# A helical minibinder against an Imm33 immunity protein

The surface this binder covers is a patch of β-strands edged by loops and helical segments, where hydrophobic side chains lie among charged residues and accessible backbone groups. It belongs to an Imm33 domain-containing immunity protein from Bacillota, and the 75-residue minibinder meets it mainly with its second and fourth helices.

Target sequence: MLGKKKPNFIDGAGGCIVSKNILDNKGNLKWLLREESVNDVDNGWRFFSDIDNDEFINNPKNMTICDFNTVAEIEPAVIGIYHFPIGSDLQLIVENNRRFFLDNLTGKVVEL

Starting binder: MDYRKLAEELIEEFEEEGIPLEDLLFVLLAMASAGEDGGEELLEAFENLYSEEEMDEIEEAMFKKQLKVFRRRRR

Predicted complex (target, then binder):
Amino acid sequence: MLGKKKPNFIDGAGGCIVSKNILDNKGNLKWLLREESVNDVDNGWRFFSDIDNDEFINNPKNMTICDFNTVAEIEPAVIGIYHFPIGSDLQLIVENNRRFFLDNLTGKVVEL
Amino acid sequence: MDYRKLAEELIEEFEEEGIPLEDLLFVLLAMASAGEDGGEELLEAFENLYSEEEMDEIEEAMFKKQLKVFRRRRR
């Protein structure tokens, strides 16, 4: 029983806020926002699903804390944007086995 | 392993350093999510030290520090 029992894509990636609809497989990861951290463990990432409305995301009982690698196991595309700066506001587009990000601030597809 | 004793020691340590209890809960949730050895047991032990009402208050405090993400499309 050495180390973590789960895949570790990024060492020390930190914790993030995630919609329970993503963890419970009720919705797909869709919205990605990076905010200022609230403590030293928080990497600032906030992830919401395609079925989350404004009321849902404003209720703390619908959110939880995950290690970033837990989210990456569910949706590996987040690995590619892990280092994006605070203030990033993205959406994930999934088409025919292809995943790409749209930058909501510029309206442009994100080049990785 | 006595996870209740460990949780109590962590709480005392954080209190002595002036670190809010909700920050400890954040850490414990992240550790359990990561699958760290003993992480789920430690989180459960921490939760068992508090009533349901007390846990609700800690969780609410944890998320009060969050910026209002829902406003990003409405300015």

All structures and binding effects here are computed predictions, not experimental observations. Each mutant is compared with its parent, the best design up to that point.

## 1. A34M/M62G

The complex bearing A34M/M62G is predicted to be looser than the starting one. Binder Met34 keeps the alanine's contact with target Asp67 and adds Gly14, but Gly62 gives up the methionine's packing against target Ile65. The pose shifts, gaining some contacts and losing others, including the backbone hydrogen bond from binder Ser33 to target Thr70. Lost packing and a helix-weakening glycine are plausible causes, though the two replacements cannot be separated.

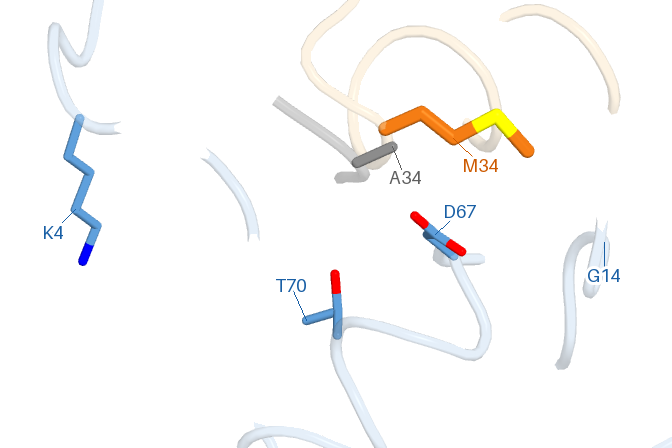
A34M, with the old side chain gray, the new one orange, and target Lys4, Gly14, Asp67 and Thr70 blue. Here and below, any dashes link polar atoms that lie close in one sampled model; the text follows the consensus of the predictions, so the two can differ.

## 2. E16R

Our model estimates that E16R leaves binding about the same. Neither side chain at this helix 1 position holds a contact with the target, which probably explains why reversing the charge matters so little. The starting design remains the parent.

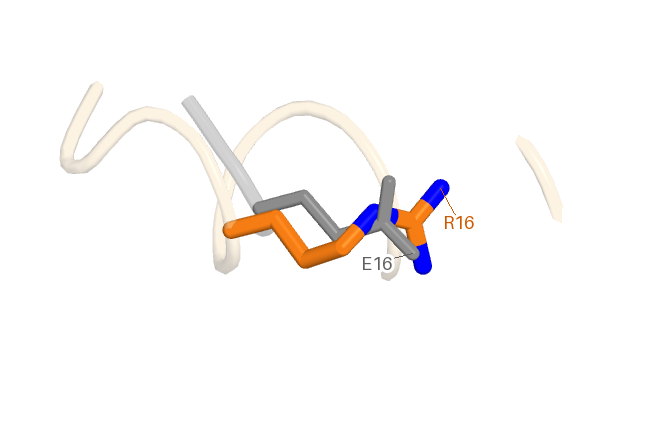
E16R, with no target residue near enough to be drawn.

## 3. A30T

Introduce A30T and you get a predicted improvement in binding. On helix 2, the alanine only grazes target Gly15, Val41, Ile65 and Asp67, whereas threonine settles against Gly15, Val41 and Asp67. A target glycine leaves room above the backbone, and a small branched side chain seems to fill it. This mutant becomes the parent.

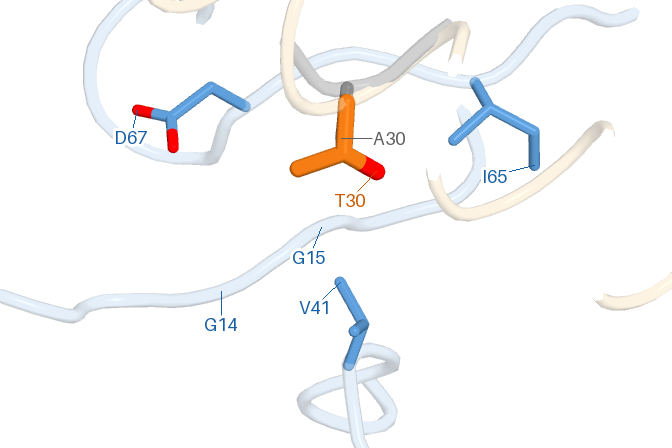
A30T beside target Gly14, Gly15, Val41, Ile65 and Asp67.

## 4. F63Y

With F63Y, the modelled complex is looser than the parent's. Tyrosine at this helix 4 position keeps the phenylalanine's contacts with target Ile17, Pro60, Met63, Thr64 and Ile65, and adds hydrogen bonds to the backbone of Met63 and Thr64. The contacts do not explain the decline; perhaps stripping water from the hydroxyl costs more than those bonds repay.

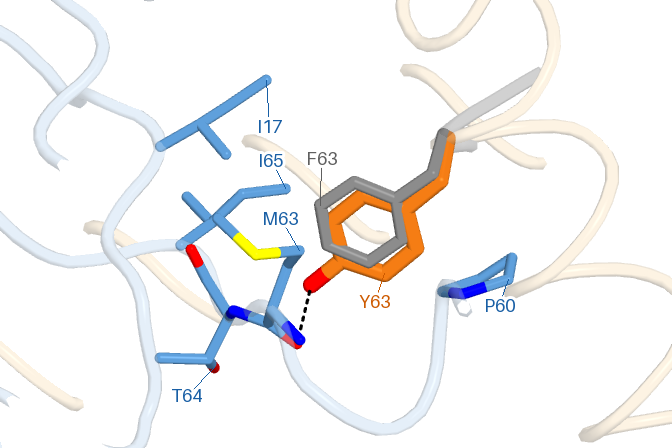
F63Y against target Ile17, Pro60, Met63, Thr64 and Ile65.

## 5. E60D/Q66H

By our model's estimate, E60D/Q66H diminishes binding. Binder Asp60 merely brushes target Pro60, where the glutamate had no lasting contact. Binder Gln66 lies against target Ile17 and hydrogen-bonds to Arg46; histidine keeps Ile17 and adds Val38 and a bond to Asn39, but holds Arg46 through its own backbone. Binder Phe26 also loses target Asn39. The altered polar network may be responsible, although this pair alone cannot show that.

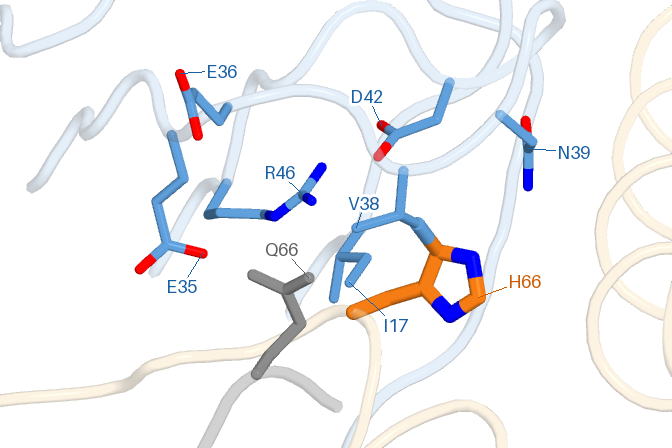
Q66H among target Ile17, Val38, Asn39, Asp42 and Arg46.

## 6. F63S/F70A

Make F63S/F70A and predicted binding declines. Of the five target residues under binder Phe63, serine retains only Pro60. Farther along helix 4, Ala70 loses the ring's contact with target Phe48 and just skims Asn58. Removing both rings probably leaves too little hydrophobic surface buried.

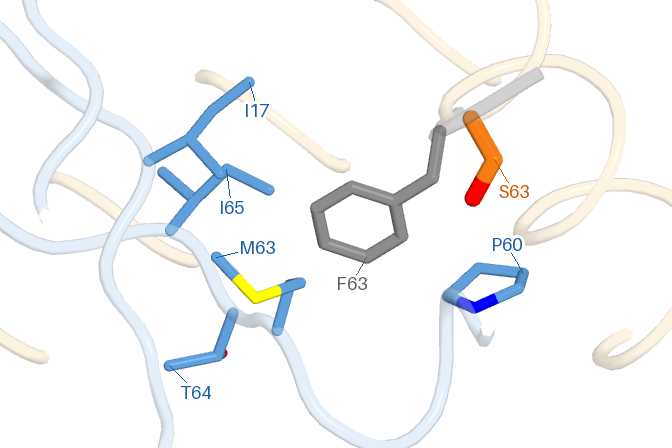
F63S with target Ile17, Pro60, Met63, Thr64 and Ile65.

## 7. D23P/F63A

The complex bearing D23P/F63A is expected to be far looser than the parent's. Binder Asp23 rests on target Asn39, which proline hardly reaches. Binder Ala63 keeps only target Pro60, and binder Lys65 loses target Val38. Proline may also disturb helix 2, so either replacement could contribute.

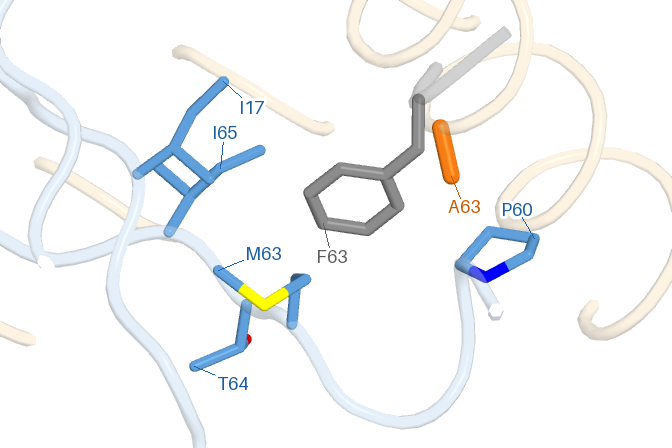
F63A facing target Ile17, Pro60, Met63, Thr64 and Ile65.

## 8. F63H/F70A

Our model has F63H/F70A weakening binding. Binder His63 contacts target Pro60 and Met63 but lets go of Ile17, Thr64 and Ile65, while binder Ala70 trades target Phe48 for a glancing touch on Ile57. Both mutants containing F70A fall behind, but neither isolates it.

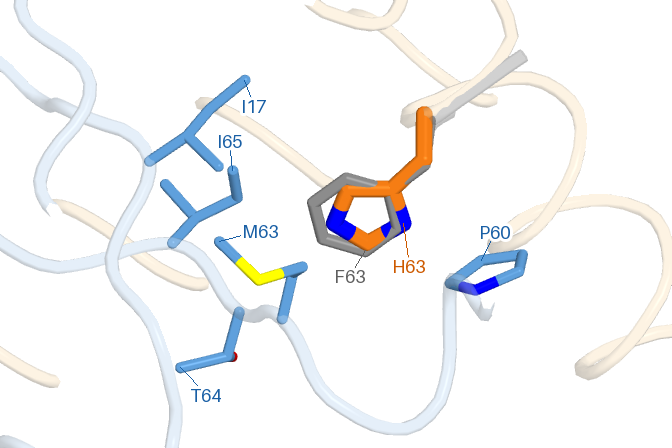
F63H near target Ile17, Pro60, Met63, Thr64 and Ile65.

## 9. E59H/F63I

Introduce E59H/F63I and computed binding improves. Binder Glu59 has no stable partner in the parent, whereas histidine hydrogen-bonds to the backbone of target Pro60 and Met63 and leans on Thr64. Binder Ile63 covers less than phenylalanine, only target Pro60 and Met63. Meanwhile binder Glu60 and Lys64 now reach target Pro60, and binder Gln66 gains packing against target Arg46.

A compact hydrophobic residue may let helix 4 seat closer while histidine secures it, but the credit belongs to the pair. Both replacements join A30T in the new parent.

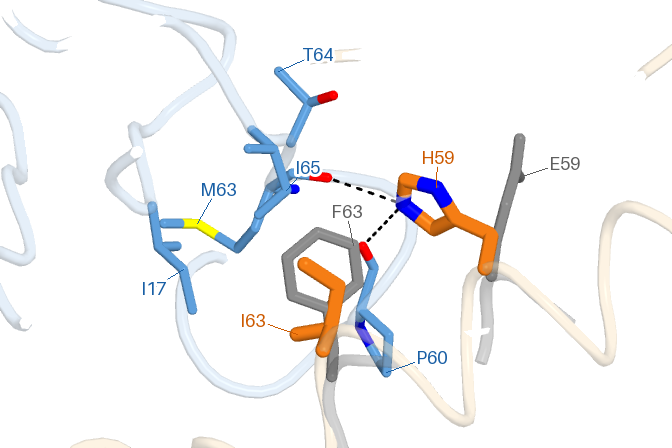
E59H/F63I with target Ile17, Pro60, Met63, Thr64 and Ile65.

## 10. S33K/E60W

The predicted complex with S33K/E60W is far looser than the parent's. Binder Ser33, on helix 2, hydrogen-bonds to target Thr70 and the backbone of Asp67. Lysine loses those side-chain bonds, though its main chain still holds target Lys6 and Thr70. Binder Trp60 sits on target Pro60 as the glutamate does, but packing is lost between binder His59 and target Thr64, and between binder Gln66 and target Arg46. The missing hydroxyl is a reasonable suspect, without clearing the tryptophan.

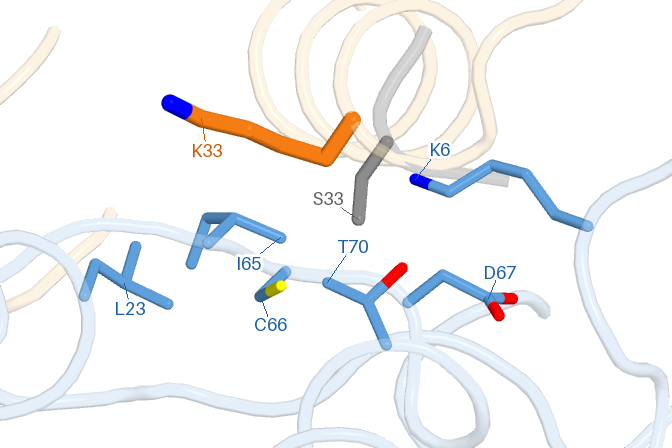
S33K beside target Lys6, Cys66, Asp67 and Thr70.

## 11. E60D

Our model finds that E60D does not appreciably change binding. Aspartate stays on target Pro60 and adds a salt bridge to Lys61, but such pairs often yield little when water competes for them. The parent keeps Glu60. This result points toward Q66H as the trouble in mutant 5, although the parent there is different.

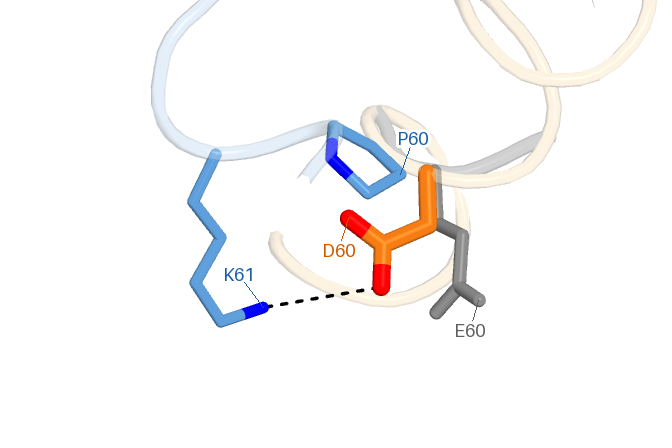
E60D next to target Pro60 and Lys61.

## 12. L29Y/Q66K

Put in L29Y/Q66K and you get a predicted decline in binding. Binder Tyr29 contacts target Ile65 as leucine does. Binder Lys66 keeps target Ile17 and Val38, but the glutamine's hydrogen bonds to Asp42 and Arg46 give way to a main-chain bond to Arg46. An amide both donates and accepts, so it probably suits this acid and base better than lysine does, though the tyrosine may share the blame.

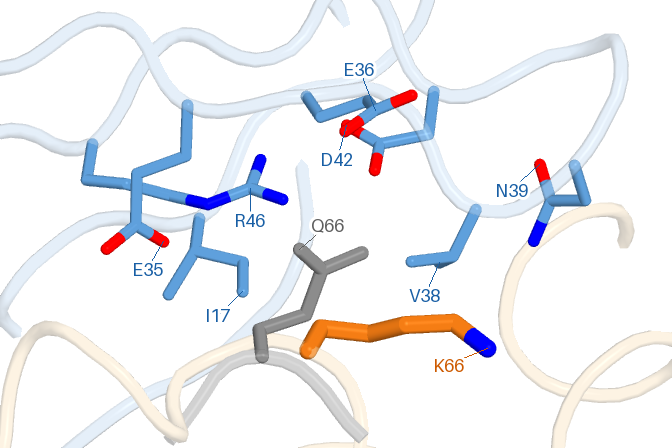
Q66K among target Ile17, Val38, Asp42 and Arg46.

## 13. S33V

The complex bearing S33V is predicted to be far looser, and the binder cannot be placed reliably enough to read new contacts. Valine has no hydroxyl to offer target Asp67 and Thr70, and its branch may crowd the site. Here the loss traces to binder position 33 alone.

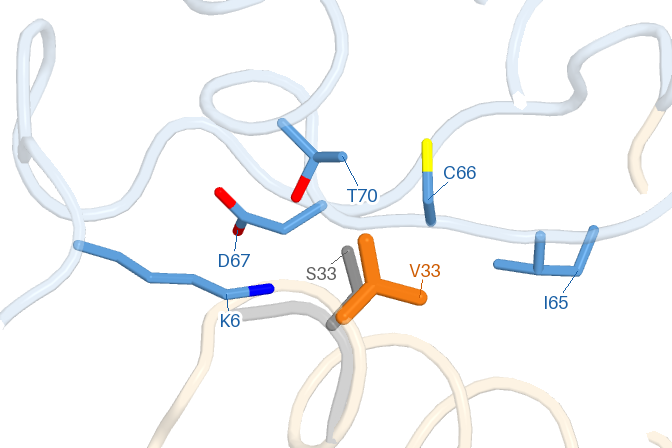
S33V laid onto the parent's pose, with target Lys6, Ile65, Cys66, Asp67 and Thr70.

## 14. S33W/G35Q

Our model estimates that S33W/G35Q greatly diminishes binding. Tryptophan still lies against target Cys66 and Asp67 but makes none of the serine's hydrogen bonds. In the following binder loop, Gln35 loses the glycine's faint contact with target Lys6. Helix 4 also sheds some packing against target Val38 and Arg46. Although two residues change, the result fits a need for serine at position 33.

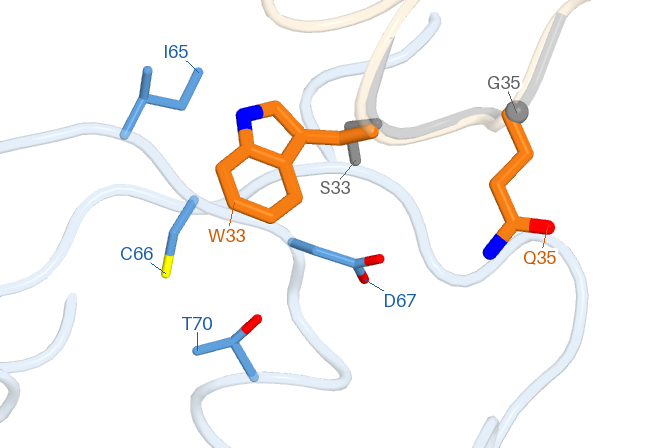
S33W/G35Q, with the parent laid onto the new pose, near target Ile65, Cys66, Asp67 and Thr70.

## 15. R73Y

Introduce R73Y and predicted binding shows no real shift. Neither residue in the binder's C-terminal tail engages the target consistently, and the parent stands.

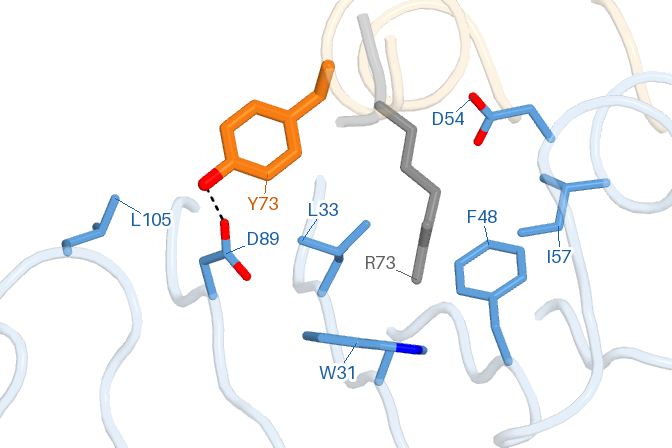
R73Y, with target residues including Trp31, Leu33, Phe48 and Ile57.

## 16. T30W

With T30W, the computed complex is looser than the parent's. Tryptophan keeps target Gly15, Val41 and Asp67, adding Gly14 and a hydrogen bond to Asp67. Elsewhere binder Asp56 gains target Lys61, but binder Gln66 loses its hydrogen bond to target Arg46. The bulky ring may win its local contacts at the expense of the wider fit.

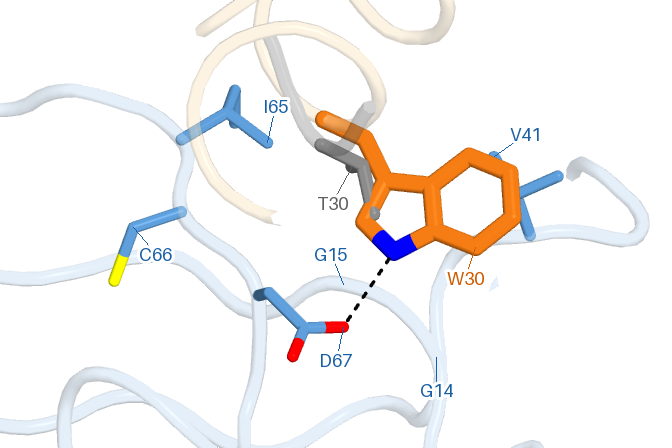
T30W against target Gly14, Gly15, Val41 and Asp67.

## What this target wants from a binder

The best design is mutant 9, carrying A30T/E59H/F63I, and it is predicted to bind far better than the starting binder.

Final sequence: MDYRKLAEELIEEFEEEGIPLEDLLFVLLTMASAGEDGGEELLEAFENLYSEEEMDEIHEAMIKKQLKVFRRRRR

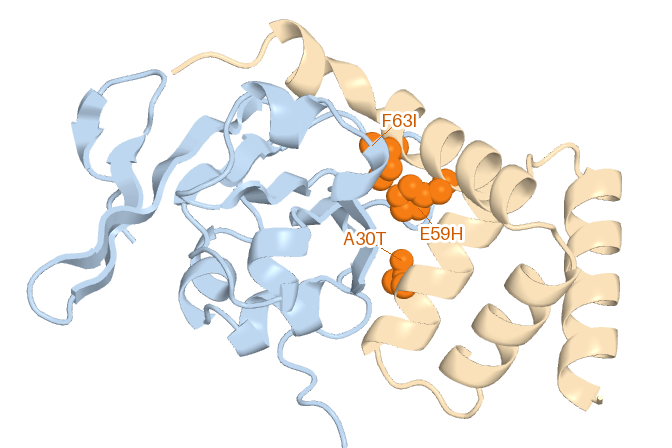
The final complex, with the target pale blue, the binder pale orange, and the A30T/E59H/F63I side chains as orange spheres.

On helix 2, the predictions favor serine at position 33, hydrogen-bonded to target Asp67 and Thr70, and a modest side chain at 30, where threonine beats both alanine and tryptophan. Binder Phe26, Val27 and Leu29, with Met62 from helix 4, supply hydrophobic cover for target Val41 and Ile65, though none is tested alone.

On helix 4, they favor His59 paired with Ile63, offering hydrogen bonds and compact packing around target Pro60 and Met63. They also appear to favor keeping Gln66 between target Asp42 and Arg46, and Phe70 against target Phe48 and Ile57, on the evidence of double mutants.

They argue against larger residues lacking the hydroxyl at binder position 33, tyrosine in place of Phe63, and combinations that strip hydrophobic side chains from helix 4. Replacements away from the interface offer little, and an added hydrogen bond or salt bridge does not by itself ensure tighter predicted binding.